Student: The target is restriction endonuclease subunit S from Bacteroides acidifaciens: MRFPEFKGEWKKKHLSELVGDIKDRISTSSLSVDNYVSTENILQNFQGVTLATSLPHNTNVTAFRKDDILFSNIRPYLKKIWYASYDGGCSTDVFVFRNSGMCSAMFLYHLIANDKFINYVMLGTKGTKMPRGDKQQIIQYVVYLPSKLEQNKIATFLSLLDSRIEAQIKIIEKYKSLIKGIRYYILEESTHYNYLGNLCDIIKGHQVNLDNLLKHGKYYVMNGGTQPSGYYNSYNTNAGTISISEGGNSCGYVQYNKENFWSGGHCYTLQNIKGELTEKYLYHYLKSNEKMIMALRVGSGLPNIQKKDLMSLRIPIPAKENQKKISCLLDSIEDKISVETNVMTKFMQQKQYLLANLFI

The starting minibinder is: MRKLKKNLEKLIDKLLRKGKISERDARDLRHLIRLVLSLAGDDDDTPPKWIKNIIKIILKFFFDDFDDDFDFDDLF

Predicted structure:
């Protein structure tokens, strides 16, 4: 795929030809948390930087300049790459790419902030727990350069997608903060409660043999994670059922299931909810208390949540009319979160497609 | 509650007229406010503190340009 107005061959280059050798040093005495960058404060998945929590004292660090590209050389699969918007200093674990002037700075950024580059770096990593890129192998990365005009068009288009993705992330986080704040005040106002074990049956699902799990299928399978473990051609649980992950590092994860699905061996479902509760209200209460539910986990290797501890959860029971009003309010906000997340996902898919197909 | 509804509608109309919120945001804001006020009932009493706090959170979400000197209690 290529913008149709462009023809001609792209020139083969090594990254070493596009970036200069950085020997600049700066004293930490002239830095602050505002302009020091370590692997800790470069965000994953190409999402920029946050404020540093501290900086080394009485030492010299690598100096970087505005328009440099900073790459965390620790666990490169985390995709910690930042186009610098200011001058500063960075740790020795951060590799600095300074544009030599041979290509446009923003085009160089998109060559590096790219899964093709990350995959290349990973081929040369050393270590299994904390893999590190090989600097000599990294600078031999082969890229192809079009004309400066084509470079600018590609970079502008990808940068517009990045801006749209950034905007979606911010709005999703604001909606998540909104619903958290609303849930906090709503849940303080109940005078009556009952125990979860008196209000429903807590049912552990049935293990599906790994050989029978499909990559694609009619019904998703829920186990201990926050995502489906796979798919199955049969279901054992009806739509409209609350599930709670029983085992694994995400045990206590609360989900409302809008579709028929298979509840696996590390998944609880809440069945036969008593008439004094609506299922949607119960879901919202449990979801608001998800961190407390996750704190019920036991064990260090493969943690789980015991049914008896779920049965002991106190569930506030407002009048049925208020349960419906609360659910309607919280559903309205969750629906907005879902819509904005779908928009973000589509922009991310579009960008991934362009990164795979616009670069030769 | 009727005075609060009236004051909130006036605020939303003002923000929309000034271009501080979009028509889509005004519609969403009115929807959320209606749902919150339904939790408080329809009497003339001052809304409970938790309702006031929820309304303040929703307003700050849709209009983050509120001056520090804006007194949310003037709505209630």
């Amino acid at each position: 795929m290529r913008f149709p107005e462009f023809k001609g061959e792209w020139k083969k280059k090594h990254l070493s030809e596009l970036v200069g050798d950085i020997k600049d040093r700066i004293s930490t005495s002239s830095l602050s948390v505002d302009n020091y960058v370590s692997t800790e404060n470069i965000l994953q998945n190409f999402q920029g930087v946050t404020l540093a929590t501290s900086l080394p004292h009485n030492t010299n660090v690598t100096a970087f300049r505005k328009d440099d590209i900073l790459f965390s050389n620790i666990r490169p699969y985390l995709k910690k790459i930042w186009y610098a918007s200011y001058d500063g200093g960075c740790s020795t674990d951060v590799f600095v790419f300074r544009n030599s002037g041979m290509c446009s700075a923003m085009f160089l950024y998109h060559l590096i902030a790219n899964d093709k580059f990350i995959n290349y770096v990973m081929l040369g990593t050393k270590g299994t727990k904390m893999p590190r890129g090989d600097k000599q192998q990294i600078i031999q990365y082969v890229v192809y350069l079009p004309s400066k005009l084509e470079q600018n068009k590609i970079a502008t288009f990808l940068s517009l997608l990045d801006s749209r993705i950034e905007a979606q992330i911010k709005i999703i986080e604001k909606y998540k903060s909104l619903i958290k704040g609303i849930r906090y005040y709503i849940l303080e106002e109940s005078t009556h409660y009952n125990y979860l074990g008196n209000l429903c049956d807590i049912i552990k699902g049935h293990q599906v043999n790994l050989d029978n799990l499909l990559k694609h299928g009619k019904y998703y399978v829920m186990n201990g994670g926050t995502q489906p473990s796979g798919y199955y051609n049969s279901y054992n649980t009806n739509a409209g059922t609350i599930s709670i992950s029983e085992g694994g590092n995400s045990c206590g994860y609360v989900q409302y299931n809008k579709e028929n699905f298979w509840s696996g061996g590390h998944c609880y479902t809440l069945q036969n909810i008593k008439g004094e509760l609506t299922e949607k209200y119960l879901y919202h209460y449990l979801k608001s208390n998800e961190k407390m539910i996750m704190a019920l986990r036991v064990g260090s290797g493969l943690p789980n949540i015991q049914k008896k501890d779920l049965m002991s959860l106190r569930i506030p029971i407002p009048a049925k009319e208020n349960q419906k009003k609360i659910s309607c309010l919280l559903d309205s906000i969750e629906d907005k979160i879902s819509v904005e997340t779908n928009v973000m996902t589509k922009f991310m898919q579009q960008k991934q497609y362009l990164l795979a197909n616009l670069f030769i | 509650m009727r005075k609060l509804k009236k004051n909130l509608e006036k605020l939303i109309d003002k923000l929309l007229r000034k271009g501080k919120i979009s028509e889509r945001d005004a519609r969403d804001l009115r929807h959320l406010i209606r749902l919150v006020l339904s939790l408080a009932g329809d009497d003339d009493d001052t809304p409970p503190k938790w309702i006031k706090n929820i309304i303040k959170i929703i307003l700050k979400f849709f209009f983050d340009d509120f001056d520090d000197d804006f007194d949310f209690d003037d709505l209630f």

Tutor: Every structure and binding effect here, however plausible, is computed rather than measured.

Student: The binder's Ile54 rests against the target's Ile182 and Tyr185. Would you expect I54A to loosen its hold?

Tutor: Yes, the predicted hold loosens, and no reliable binding pose emerges. Alanine is probably too small to cover these hydrophobic residues.

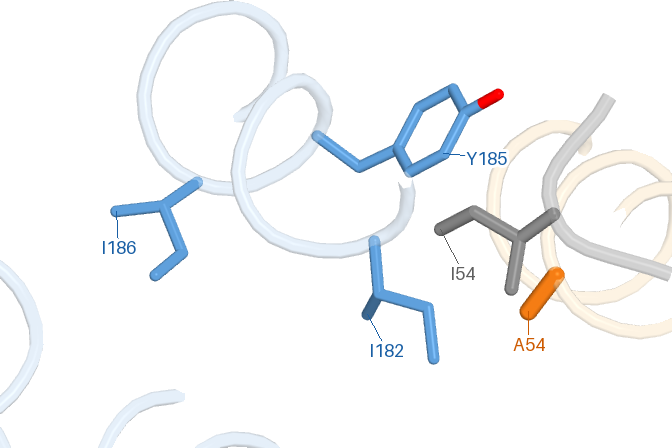
I54A beside the target's Ile182, Tyr185 and Ile186, with the old side chain gray, the new orange and target residues blue. In every panel, a dashed line is a polar contact in that particular model; the description keeps to bonds found in a majority of the models.

Student: I54L puts leucine against that same pair. Is it better, worse or a tie?

Tutor: Worse, as predicted, and again the pose is uncertain. Leucine matches isoleucine in size but branches differently, so shape seems to matter too.

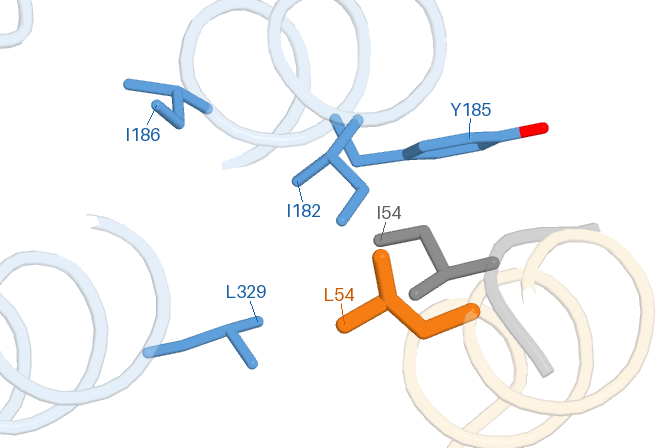
I54L with the target's Ile182, Tyr185, Ile186 and Leu329.

Student: The binder's Asp64, in a loop, forms a salt bridge with the target's Lys174. What's the likely effect of D64P?

Tutor: Likely no real change in predicted binding. Proline makes no lasting target contact, suggesting the bridge contributes little. We keep the starting design.

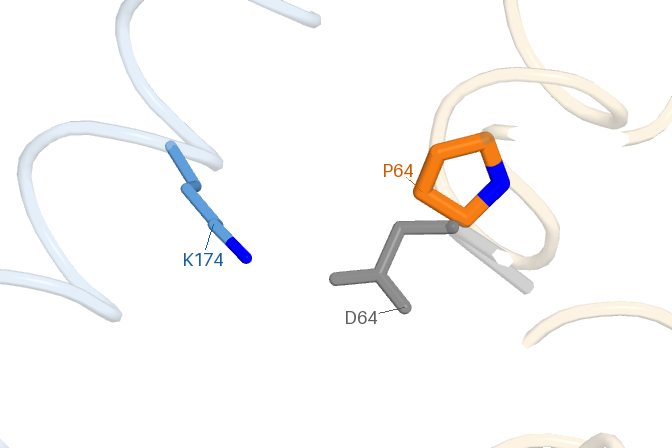
D64P near the target's Lys174.

Student: The binder's Phe61 lies against the target's Lys174, Tyr175 and Leu178. Would F61Y weaken the hold?

Tutor: Yes, the model weakens it. Tyrosine retains only Leu178, although the binder's Asp28 gains a hydrogen bond to Tyr175. The added hydroxyl may displace the ring.

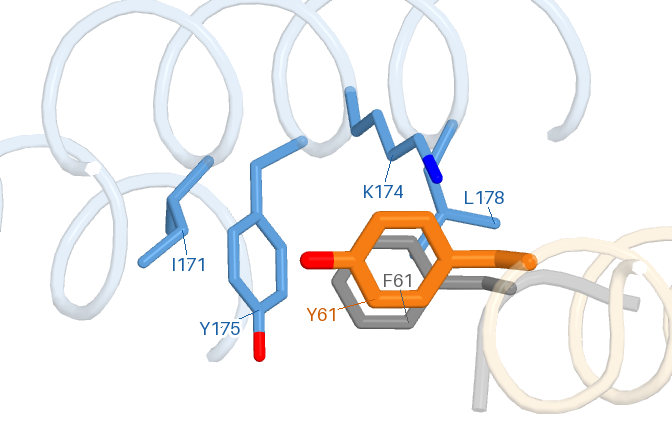
F61Y among the target's Ile171, Lys174, Tyr175 and Leu178.

Student: The binder's Arg24 sits near the target's like-charged Lys336, and His31 grazes Ser332. Ser38 makes a backbone hydrogen bond with Lys325, while Leu39 contacts Lys325 and Ile326. How would you tag R24E, H31E, S38Y and L39D together?

Tutor: Predicted worse, with no dependable pose. Putting a charge against Ile326 could be costly, but these edits can't be separated.

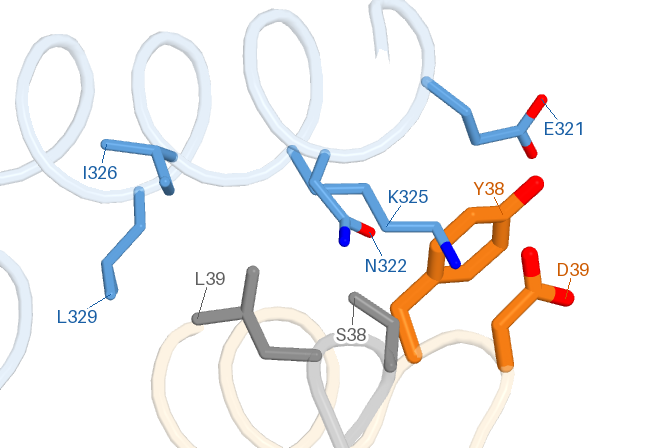
L39D and S38Y, overlaid on the earlier pose, near the target's Lys325 and Ile326.

Student: The binder's Trp50 covers the target's Tyr185, Ile186 and Glu189. What should W50K do alongside R24E, I54Y and F61Y, at the positions we've discussed?

Tutor: Expect a large loss in binding, with the pose unresolved. F61Y hurts alone and position 54 looks sensitive, but each edit's share is unknown.

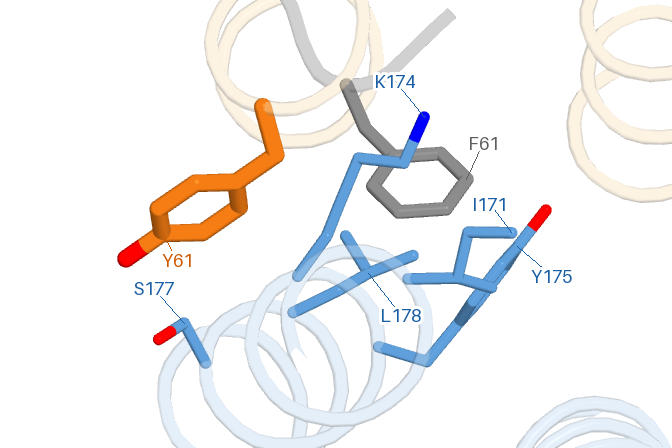
F61Y with the target's Lys174, Tyr175, Ser177 and Leu178.

Student: The binder's Leu32 touches the target's Ile333. Would combining L32V with S38R, I54T and F61W loosen the hold?

Tutor: Yes, greatly, in the prediction, and no convincing pose appears. Reshaping three hydrophobic contacts at once may spoil the fit, though no single edit can be blamed.

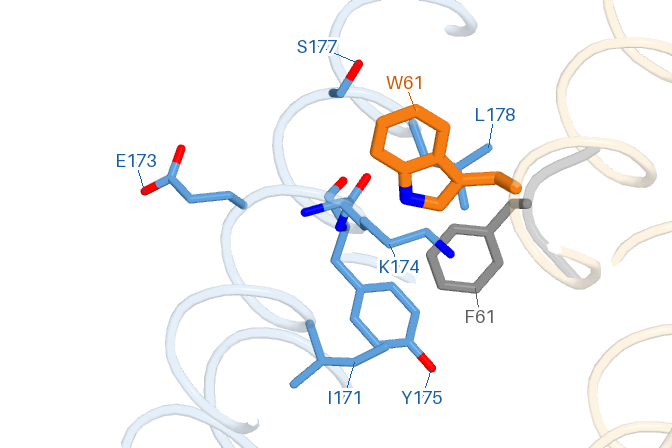
F61W, superposed on the earlier pose, beside the target's Lys174, Tyr175 and Leu178.

Student: The binder's Val36 meets the target's Leu329. Is V36R better, worse or level?

Tutor: Far worse, by prediction, with no trustworthy placement. A long, charged side chain probably fits poorly against this leucine.

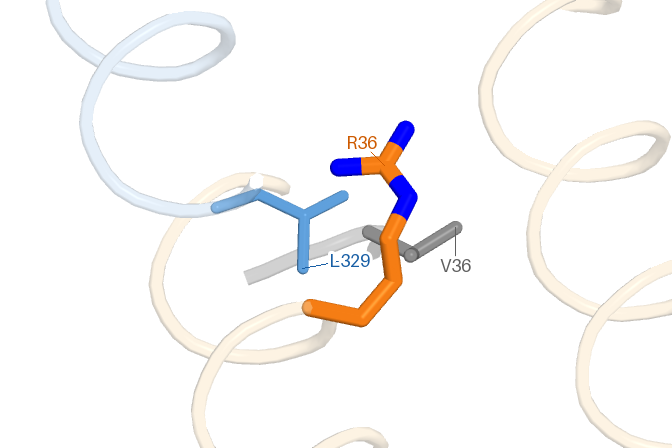
V36R facing the target's Leu329.

Student: Back to the binder's Phe61, on the target's Lys174, Tyr175 and Leu178. What's the likely effect of F61H?

Tutor: Likely a gain in predicted binding. Histidine keeps all three contacts and adds a backbone hydrogen bond with Lys174. A compact, polar ring seems to suit this partly polar patch. This becomes the best design so far.

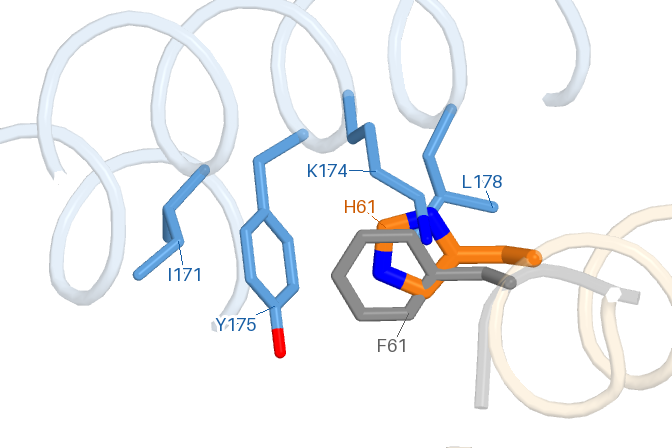
F61H among the target's Ile171, Lys174, Tyr175 and Leu178.

Student: The binder's Leu39 leans on the target's Lys325 and Ile326. Would you expect L39Q to loosen the hold?

Tutor: Yes, the computed hold loosens sharply. Glutamine touches Lys325 and makes a backbone hydrogen bond with it, but loses Ile326. The binder's Ser38, Trp50 and His61 each lose a contact, while its Asp25 and Asp28 engage the target's Lys174 and Tyr175. Those polar gains apparently can't replace the hydrophobic packing.

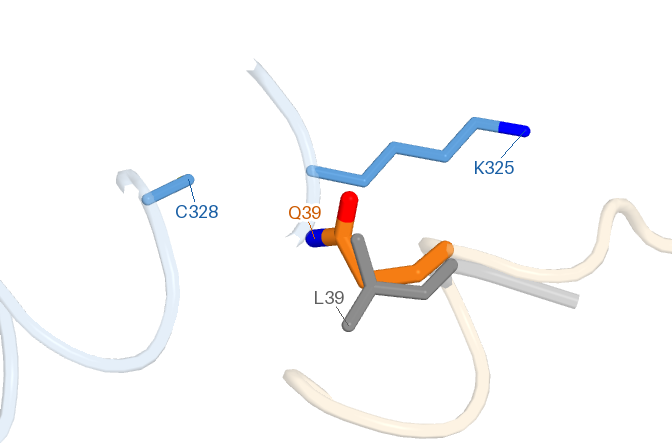
L39Q near the target's Lys325 and Cys328, with the old binder overlaid on the new pose.

Student: The binder's His61 has its hydrogen bond with the target's Lys174 and packs there and on Tyr175 and Leu178. How would you tag H61D?

Tutor: Predicted worse. Aspartate touches Lys174 and Leu178 and hydrogen-bonds to Ser177, but loses Tyr175 and the backbone bond. The binder's Asp25 and Asp28 again gain contacts, while its Leu35, Ile54 and Asp64 each lose one. Polarity without the ring seems insufficient.

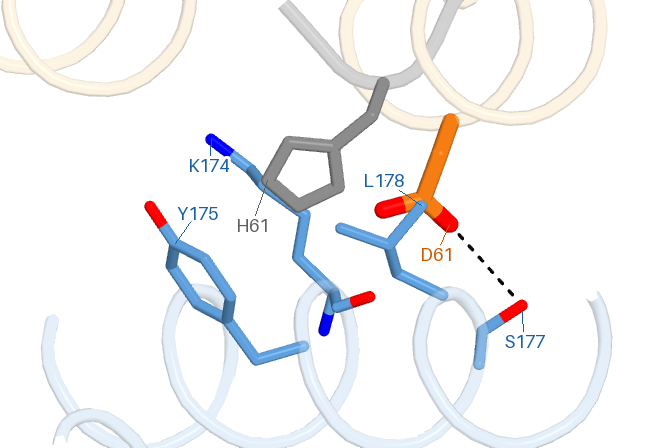
H61D with the target's Lys174, Tyr175, Ser177 and Leu178.

Student: What's the likely effect of V36Y, where the binder's valine touches the target's Leu329?

Tutor: Likely a large loss in predicted binding, with no settled pose. Tyrosine is uncharged yet fares like arginine, which points to limited room.

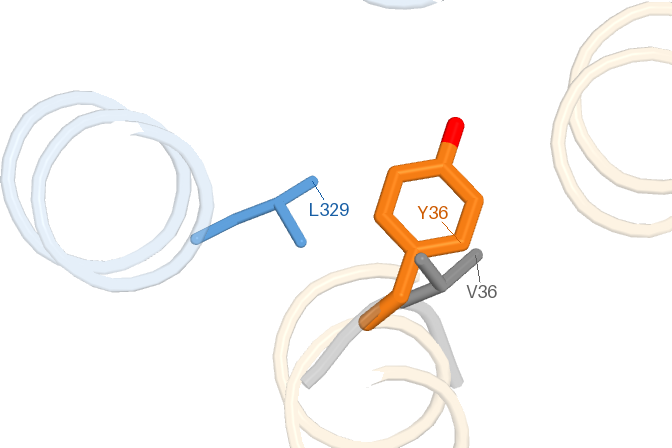
V36Y, placed on the earlier pose, beside the target's Leu329.

Student: The binder's Arg24, still near the target's Lys336, now pairs with Glu340. Leu35 contacts Cys328 and Leu329, Leu39 contacts Lys325 and Ile326, and Asp64 pairs with Lys174. Would R24N, L35F, L39A and D64E together loosen the hold?

Tutor: Yes, the modelled hold is much weaker and the pose unreliable. Shrinking Leu39 is a plausible cause, given L39Q, but it isn't isolated.

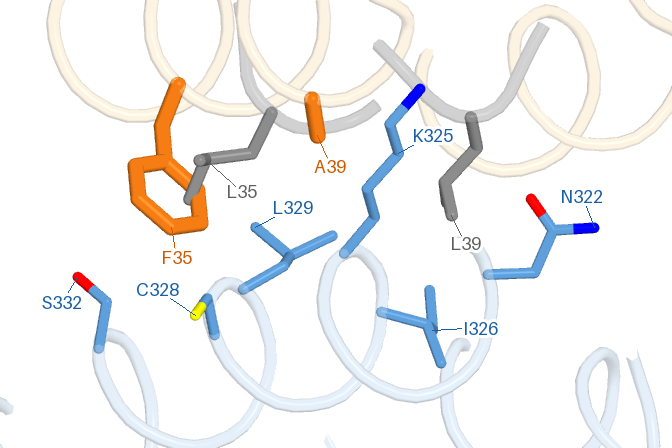
L35F and L39A near the target's Lys325, Ile326, Cys328 and Leu329.

Student: The binder's Trp50 now rests on the target's Ile186 and Glu189. Is W50K alone better, worse or a tie?

Tutor: Better, as computed, making this the best design so far. Lysine only brushes Tyr185, so the contacts don't explain the gain. Its earlier appearance in a much weaker variant shows how combinations can hide a useful edit.

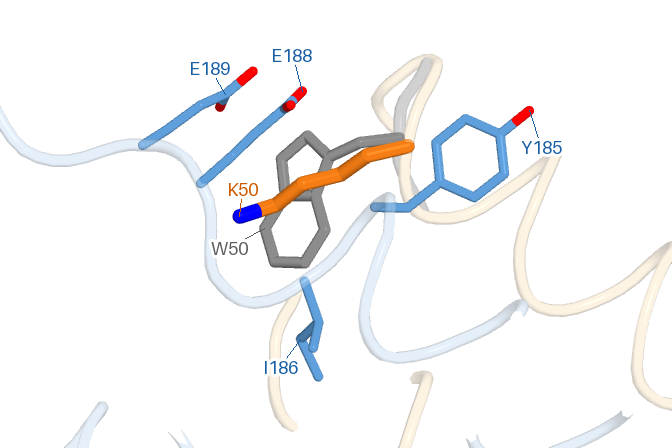
W50K with the target's Tyr185, Ile186, Glu188 and Glu189.

Student: The binder's Leu35 touches the target's Cys328 and Leu329, Val36 touches Leu329, and Ile57 touches Gly181 and Tyr185. Asp43 has no stable contact. What should L35Q, V36A, D43T and I57L do together?

Tutor: Expect a gain in binding. Gln35 keeps Leu329 and hydrogen-bonds to Ser332 and the backbone of Cys328. Leu57 adds Ile182 to its contacts, Ala36 barely reaches Leu329, and Thr43 stays uninvolved. The new bonds and packing may both help, though no edit is isolated. All four carry into the best design so far.

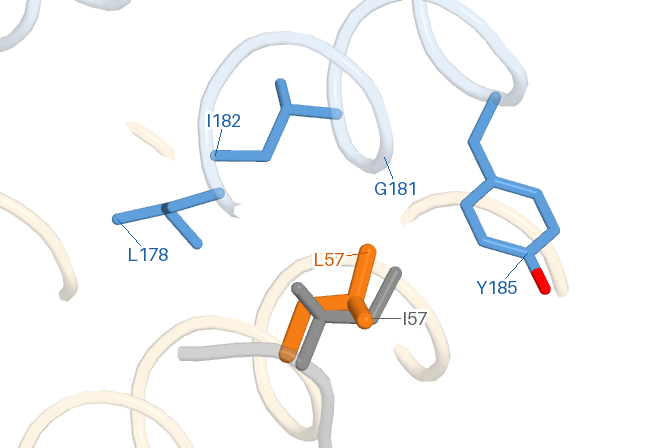
I57L against the target's Leu178, Gly181, Ile182 and Tyr185.

Student: The binder's Gln35, Leu57 and His61 make the contacts described, and Ile54 now spans the target's Ile182, Tyr185 and Ile186. Would Q35Y, I54L, L57Y and H61Q loosen the hold?

Tutor: Yes, considerably, in the prediction. Tyr35 packs but loses both hydrogen bonds, Leu54 loses Ile186, and Gln61 keeps only Leu178. Tyr57 trades Ile182 for Leu178 and a bond to Ser177's backbone. The binder's Asp25 replaces Asp64 at Lys174, and Asp28 engages Tyr175. Together, the losses probably outweigh the gains.

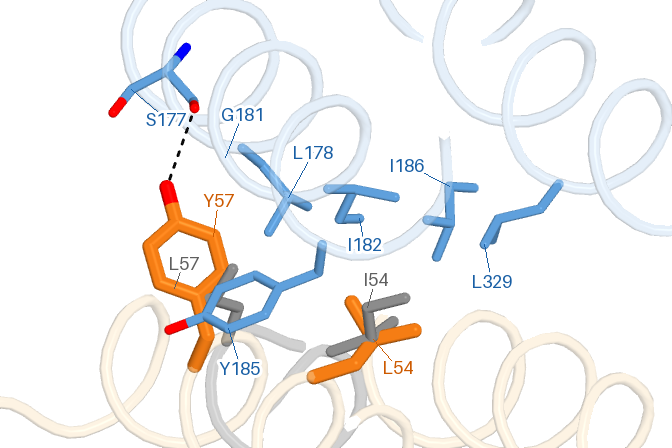
L57Y and I54L near the target's Ser177, Leu178, Ile182, Tyr185 and Ile186.

Student: Which design is best overall?

Tutor: The one carrying L35Q, V36A, D43T, W50K, I57L and F61H, predicted to bind far better than the start, with a confidently modelled interface: MRKLKKNLEKLIDKLLRKGKISERDARDLRHLIRQALSLAGDTDDTPPKKIKNIIKLILKHFFDDFDDDFDFDDLF

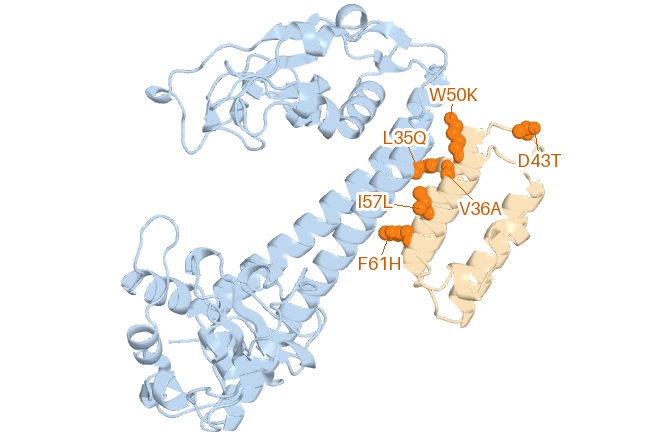
The final complex, with the target pale blue, the binder pale orange and changed side chains as orange spheres.

Student: What does this target want from a binder?

Tutor: The predictions favor closely fitted hydrophobic side chains on its helices: the binder's Ile54, Leu57 and Ile58 around the target's Ile182, Leu39 on Ile326, and Leu32 on Ile333. They favor histidine at binder position 61, which both packs and hydrogen-bonds at Lys174. Glutamine at 35, bonding to Cys328 and Ser332, and a small residue at 36 also fit, though they arrive in a group. Lysine beats tryptophan at 50, and Asp64's salt bridge looks dispensable.

They disfavor bulk at 36, glutamine at 39, alanine or even leucine at 54, and tyrosine or aspartate at 61. New polar contacts seem to help most when the existing packing survives.